# Fitting a minibinder to an RNA polymerase subunit

How can a small protein cover oily side chains while accommodating the charges beside them? That is the problem at this site on a DNA-directed RNA polymerase subunit from Pentapetalae, where leucines and phenylalanines lie among lysines, arginines and an acidic tail. All structures and binding effects here are computed estimates, and none has been tested experimentally.

Target sequence: MLIQDMFFEVELQRNVKLHARNLNKNGLVSQTSILACLLKDLFKEKASEDHGYFLAVTSLRSIGKCDVIDESGNMVFTVVFTCRTFKPFKGEVLQGVVRYISQHGVFLRCGPVRNAFLSAWKMSNYQYIPGAKPVFISDELSKIEKDVVVCFLVLAVRWINASRDFEMLASVDADSLGPVSLPGSDELDL

Starting minibinder, 65 residues: MTDREFLAFSMVMINLYMDIELKEINAEEILRRSGLNKKELKKVVQLVREEEGENEKLDEIEKQL

Computed backbone of the complex, before any changes:
């Protein structure tokens, strides 16, 4: 699988703010407190256009000197660290889980990327079967239905700044693409 | 903190703060990826508990150990 080509290790820098209540009884800030705050800030940020989704902090490179920013004793640390990220690219082959099906296509989730659309136009060997549990069925009787894992080609990727999220357009119009047989599904490594 | 403990700490924090629709990382996976043994992971879980307080996700990881 080519999933590994979309994982990156990047060096990043963030200003981490801690409140005076984060001091231990000796008046010191522990490394674990700084790390916890960094992780919470990073996961709230979710993703960036340049690096994709933040998955894990893999090392700390440095923790700069503390700057006290007000009379209450709030502190700011400049932290340099490495981060494992996931960024989708056009032309890559990914696996996603079907969330929702309509006559116009299939909505997929692919790891951290929640917005992947597989248009009915990109499922040329499939026929839509409406009903309470809609499905796309191929000439070879393969089914794309809710909760099924689908191997797809990424046709386009767009960054949405307002939601800090990526959107993808998908296709299964190739011989090796489409629903994946269980239990052979791949898992993302962090 | 060792590099292995650092990675495990990050993975435990993911379980606390990542959206539930993303894959949760169970204890077996944390042990596999970090290289820690069960005793070492219990220590990391306690370090997270000291920073974040009581949390159901921490209890779930401990049940698996």
């Amino acid at each position: 699988m080519l999933i590994q080509d979309m994982f990156f290790e990047v060096e990043l820098q963030r200003n981490v703010k801690l409140h005076a209540r984060n001091l231990n009884k000796n008046g010191l800030v522990s490394q674990t407190s700084i790390l916890a705050c960094l992780l919470k800030d990073l996961f709230k940020e979710k993703a960036s256009e340049d690096h994709g989704y933040f998955l894990a902090v893999t090392s700390l490179r440095s923790i700069g000197k503390c700057d006290v920013i007000d009379e209450s004793g709030n502190m700011v640390f400049t932290v340099v660290f490495t981060c494992r990220t996931f960024k989708p690219f056009k032309g890559e082959v990914l696996q996603g889980v079907v969330r929702y099906i309509s006559q116009h296509g299939v909505f997929l989730r692919c790891g951290p990327v929640r917005n992947a659309f597989l248009s009915a136009w990109k499922m040329s060997n499939y026929q839509y079967i409406p009903g309470a549990k809609p499905v796309f069925i191929s000439d070879e009787l393969s089914k794309i239905e809710k909760d099924v894992v689908v191997c797809f080609l990424v046709l386009a990727v767009r960054w949405i700044n307002a939601s800090r999220d990526f959107e993808m357009l998908a296709s299964v119009d190739a011989d090796s693409l489409g629903p994946v047989s269980l239990p052979g599904s791949d898992e993302l490594d962090l | 903190m060792t590099d292995r403990e650092f990675l495990a700490f990050s993975m435990v924090m993911i379980n606390l703060y990542m959206d539930i629709e993303l894959k949760e990382i169970n204890a077996e996976e944390i042990l596999r990826r970090s290289g820690l043994n069960k005793k070492e992971l219990k220590k990391v879980v306690q370090l997270v508990r000291e920073e974040e307080g009581e949390n159901e996700k921490l209890d779930e990881i401990e049940k698996q150990l």

Each mutant is made from the current lead and compared with it, beginning with the starting design.

## The binder's helices and connecting loops

The starting design has no reliable placement on the target, so its contacts are unknown. Does Phe9Asp, in the binder's first helix, weaken or strengthen the predicted grip?

It weakens it. The mutant cannot be placed reliably either, but trading an aromatic ring for a short acid may cost both nonpolar surface and helix stability.

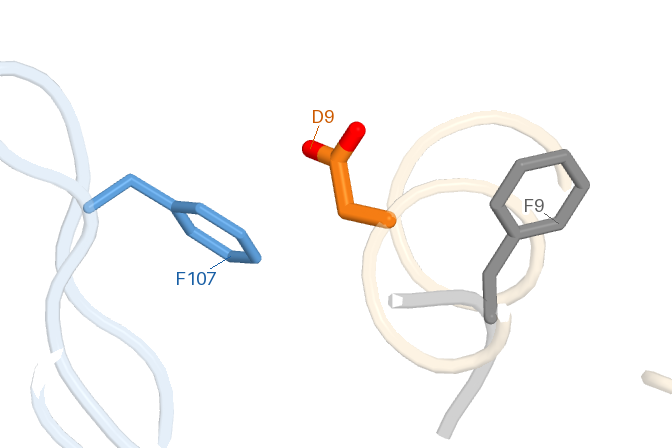
Phe9Asp near target Phe107, with the old binder laid onto the new pose, the old side chain gray, the new one orange and target residues blue. In every panel, a dashed line is a polar contact in that particular model; the text follows the consensus of the predictions, so the two can differ.

True or false: Phe9Ile+Ser10Ile, at first-helix neighbors with unknown partners, is predicted to favor binding.

False; it is predicted to disfavor binding, and the pose stays uncertain. Losing either the ring or the hydroxyl could be responsible.

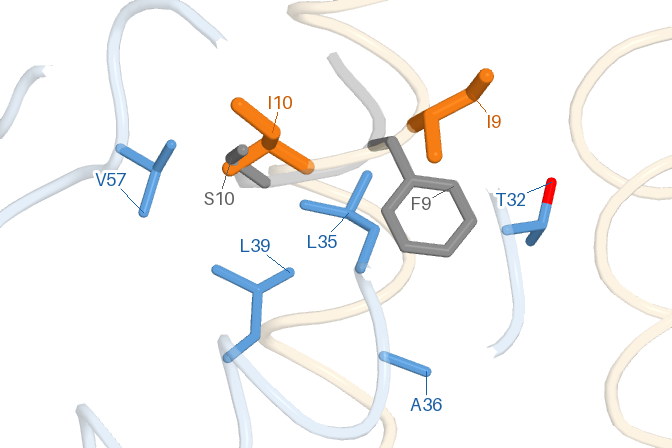
Phe9Ile+Ser10Ile with target Thr32, Leu35, Ala36, Leu39 and Val57.

Ile25Lys+Glu51Ile adds a charge to a binder loop and removes one from the third helix, neither with known contacts. Does modeled binding survive intact?

No, it weakens. No dependable pose emerges to show which mutation matters.

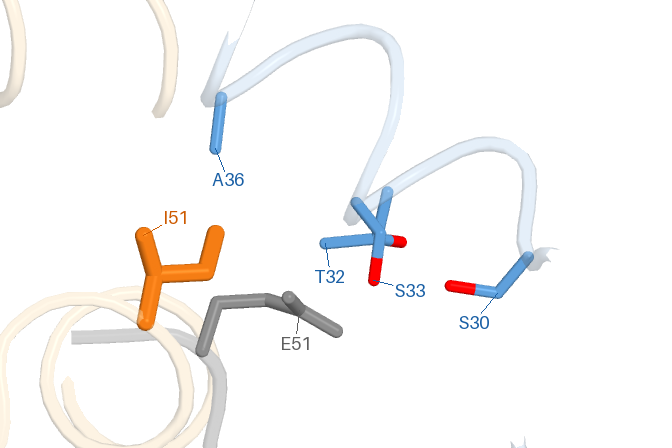
Glu51Ile with target Ser30, Thr32, Ser33 and Ala36.

Ser10Thr+Glu52Arg adds a methyl group in the first helix and reverses a charge in the third, again without known partners. Is the prediction a gain, loss or wash?

A loss. Placement remains unsettled, so crowding and charge mismatch are both only possibilities.

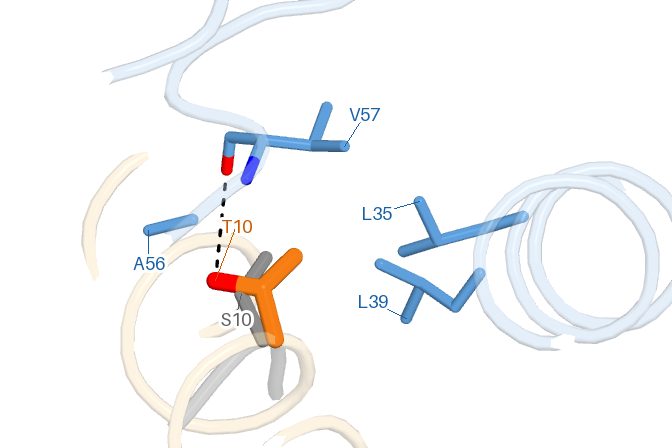
Ser10Thr with target Leu35, Leu39, Ala56 and Val57.

Glu51Lys alone turns a third-helix acid, its contacts unknown, into a base. Is this a worse predicted binder than the current lead?

Yes, it is expected to bind worse. There is no trustworthy pose, though the result suggests that glutamate's charge or shape is useful here.

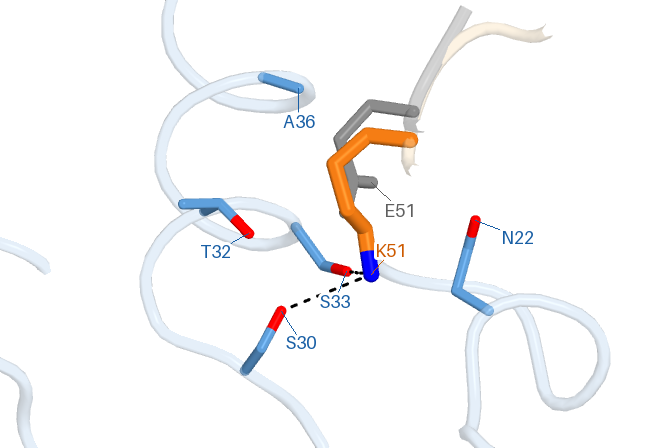
Glu51Lys with target Asn22, Ser30, Thr32, Ser33 and Ala36.

Met1Ala+Arg33Ile trims the binder's first residue and removes a second-helix charge, neither with assigned contacts. Does computed binding get worse or better?

Worse, most likely. With the complex still unresolved, contacts offer no explanation.

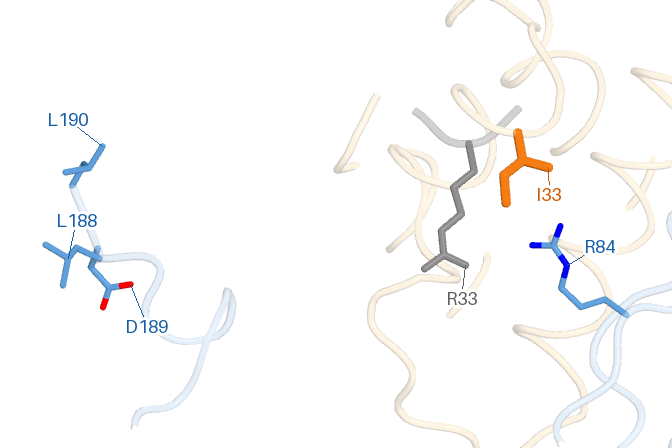
Arg33Ile with target Arg84, Leu188, Asp189 and Leu190.

Glu51Asp keeps the charge of this unplaced third-helix residue and shortens it by one carbon. Does the modeled grip weaken or strengthen?

It weakens, again without a reliable pose. Since both aspartate and lysine fall short, the position may need reach as well as negative charge.

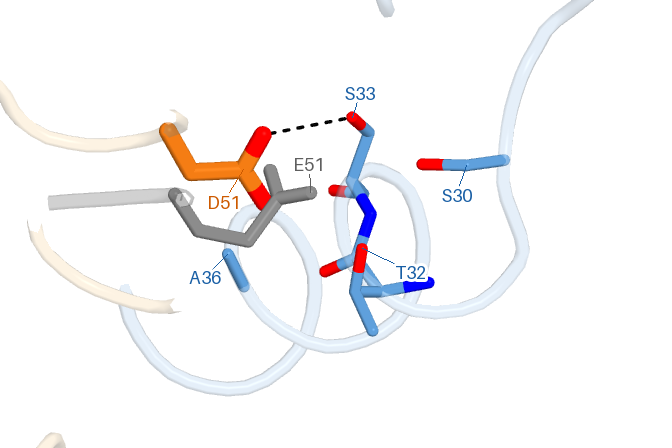
Glu51Asp with target Ser30, Thr32, Ser33 and Ala36.

Met13Gln+Asp19Glu makes a first-helix residue polar and lengthens a loop acid, both without established partners. True or false: the pair favors predicted binding.

False; it disfavors it. The pose is uncertain, and lost hydrophobic surface cannot be separated from a shifted charge. The starting design remains the current lead.

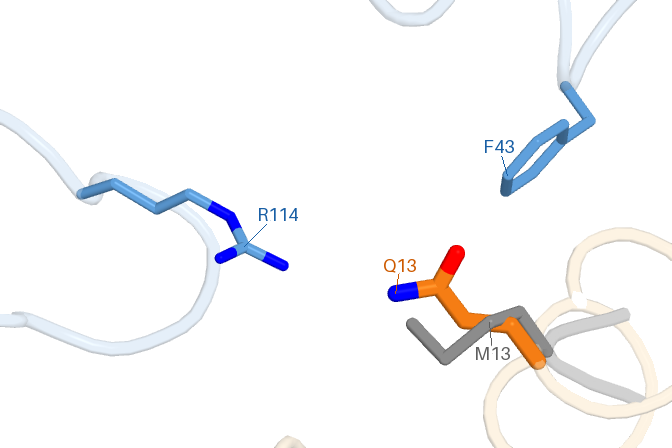
Met13Gln with target Phe43 and Arg114, the old binder laid onto the new pose.

Leu22Tyr+Glu29Tyr replaces a loop leucine and a second-helix acid, whose contacts are likewise unknown. Does predicted binding come through intact?

Yes, and it improves greatly. The binder now takes a definite pose: its Tyr22 rests against target Arg109, Gly111 and Pro112, while its Tyr29 hydrogen-bonds to the backbone of target Leu190. Added aromatic surface may help, as may removing an acid near the acidic tail, but this pair cannot apportion the credit. Both mutations are carried forward in the new lead.

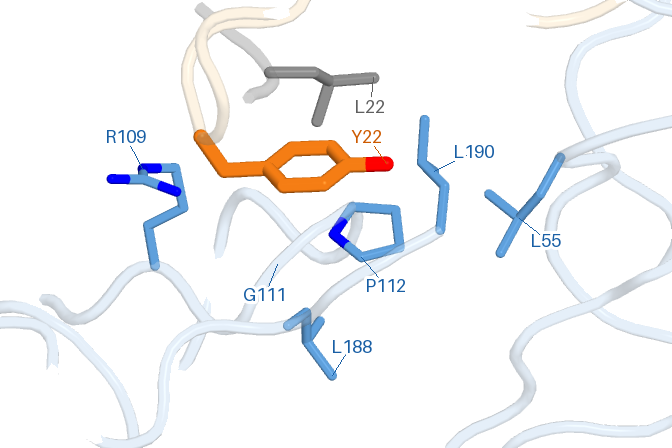
Leu22Tyr with target Leu55, Arg109, Gly111, Pro112, Leu188 and Leu190.

## The first helix and the target's nonpolar face

In the current lead, binder Ser10 nestles against target Leu39 and Ala56 and hydrogen-bonds to the backbone of Val57. Is Ser10Phe a predicted gain, loss or wash?

A large loss, and the binder no longer has a dependable placement. Phenylalanine's side chain cannot make that hydrogen bond and is probably too bulky for the space. A tight fit would also agree with the earlier isoleucine and threonine mutants, although each carried a second mutation. Ser10 stays.

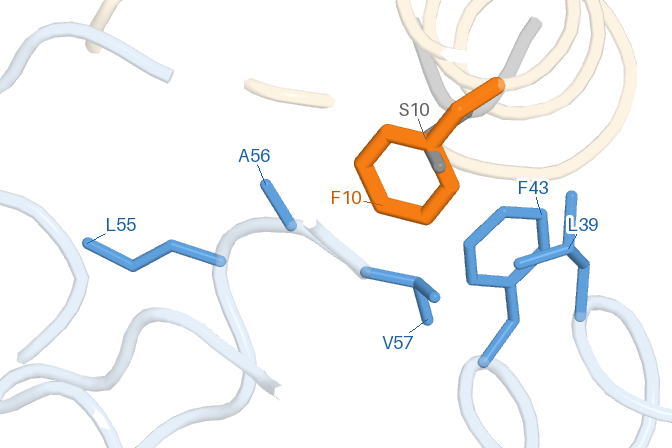
Ser10Phe with target Leu39, Phe43, Leu55, Ala56 and Val57.

One helical turn along, binder Ile14 touches target Phe43. Is the binder expected to be worse after Ile14Tyr?

No, it is predicted to bind better. Tyr14 keeps the contact with target Phe43 and also reaches Leu55, so its ring plausibly covers more nonpolar surface. Elsewhere, binder Asp19 gains salt bridges to target Arg109 and Arg114, which may contribute, while binder Arg33 loses its hydrogen bond to the backbone of target Leu190. This mutant becomes the current lead.

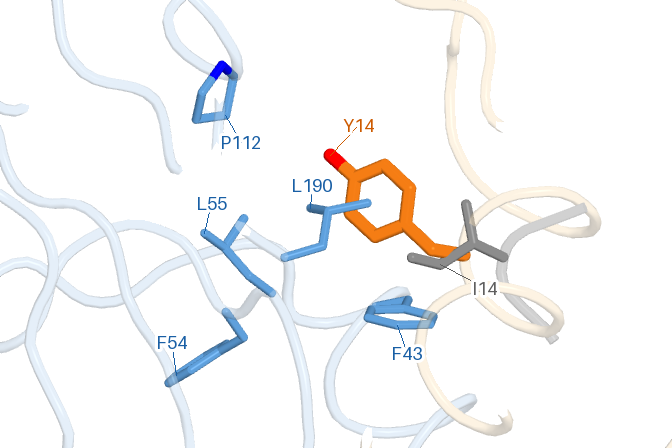
Ile14Tyr with target Phe43, Phe54, Leu55, Pro112 and Leu190.

## The target's acidic tail and nearby arginines

Arg33, in the binder's second helix, lies against target Asp189. Does modeled binding get worse or better with Arg33Glu?

Most likely neither. Glu33 still touches Asp189, bringing like charges together, while binder Glu21 gains a salt bridge to target Arg99. These effects may cancel, or the tail may be mobile enough to tolerate the acid. The mutation is not kept.

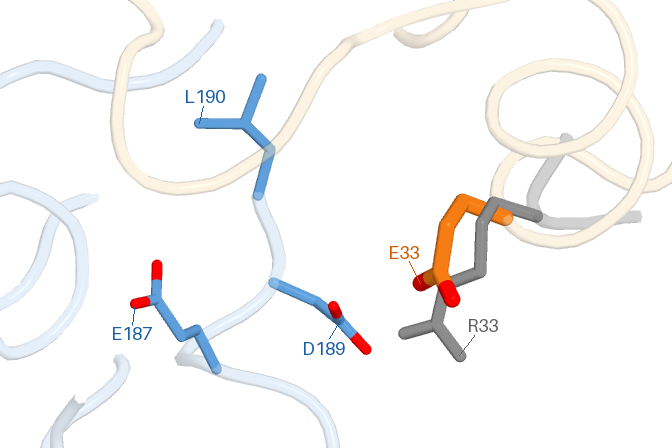
Arg33Glu with target Glu187, Asp189 and Leu190.

Binder Tyr22 contacts target Arg109 and Gly111, and binder Arg33 contacts target Asp189. Does Tyr22Gln+Arg33Asn loosen or tighten the predicted grip?

Neither; it is essentially unchanged. Gln22 meets target Val97 and Arg109, Asn33 finds no lasting partner, and binder Asp19 loses its salt bridge to Arg109. Neither the ring nor the arginine seems essential in this combination. The current lead stands.

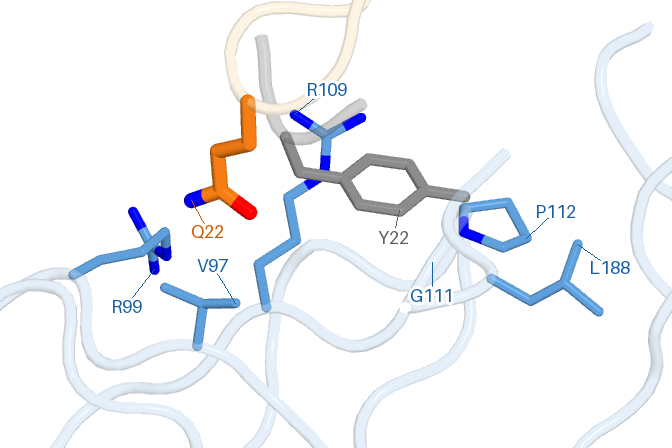
Tyr22Gln with target Val97, Arg99, Arg109, Gly111, Pro112 and Leu188.

Binder Tyr29 now only grazes target Asp189 and Leu190. True or false: Tyr29Glu, restoring the starting residue, would favor computed binding.

False; it would disfavor it. Glu29 just brushes Asp189. Binder Ser10 loses contact with target Ala56, and binder Asp19 and Tyr22 both lose target Arg109, although binder Tyr17 and Arg33 pick up target Lys44 and Leu190, respectively. An acid here may be repelled by the tail and shift the whole binder. Tyr29 is retained.

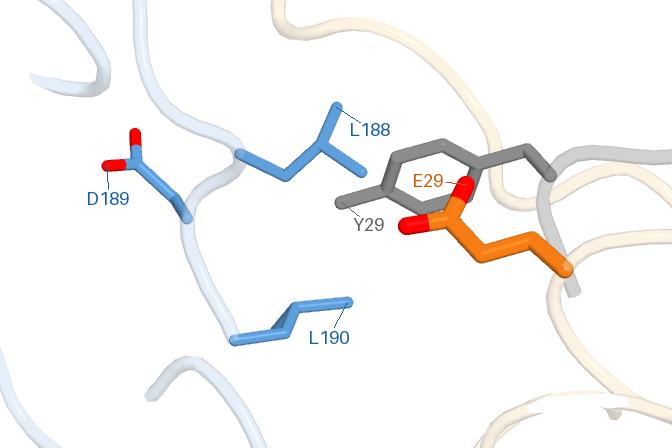
Tyr29Glu with target Leu188, Asp189 and Leu190.

Leu7, in the binder's first helix, makes only glancing contact with target Ala56, Val57 and Arg84, while binder Tyr22 leans on target Arg109 and Gly111. Does predicted binding survive Leu7Tyr+Tyr22Thr?

Yes, intact, at about the same level. Tyr7 sits against target Ala56 and hydrogen-bonds to the backbone of Leu190. Thr22 keeps target Arg109, but binder Asp19 loses both salt bridges. The gains and losses may offset each other, and neither mutation is kept.

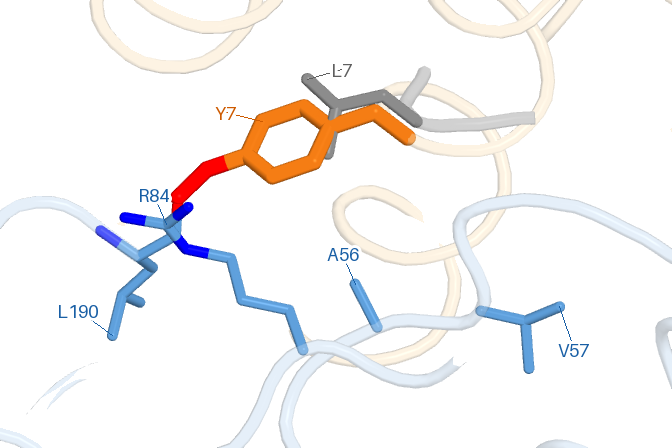
Leu7Tyr with target Ala56, Val57, Arg84 and Leu190.

## The whole interface

The best design overall is Ile14Tyr+Leu22Tyr+Glu29Tyr, which has a confidently modeled interface and is predicted to bind far better than the start.

Its sequence: MTDREFLAFSMVMYNLYMDIEYKEINAEYILRRSGLNKKELKKVVQLVREEEGENEKLDEIEKQL

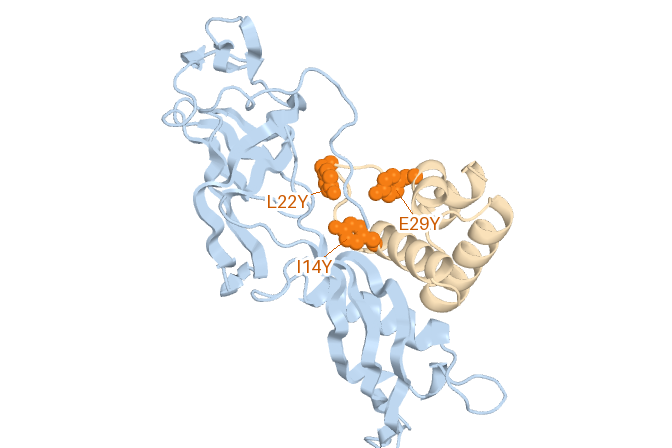
The final complex, with the target pale blue, the binder pale orange and side chains that differ from the start as orange spheres.

The predictions favor a largely nonpolar first helix. Binder Phe6 lies on target Leu35 and the strand from Thr58 to Leu60, while binder Phe9 and Met13 cover the target helix around Ala36 and Leu39. Among them, position 10 does best as a small serine that bonds to the target's backbone, and position 14 as a tyrosine spanning target Phe43 and Leu55.

Around this core, the models favor well-placed acids. Binder Asp19 pairs with target Arg109 and Arg114, binder Glu52 pairs with target Lys40, and binder Glu51 hydrogen-bonds to target Thr32 and Ser33. Of these, only Glu51 is varied alone. Near the tail, tyrosine is preferred to glutamate at binder position 29, whereas positions 22 and 33 tolerate the alternatives tried in the final background.

The changes that the predictions advise against are bulk at position 10, an acid at 9 or 29, and shortening or reversing the charge of Glu51.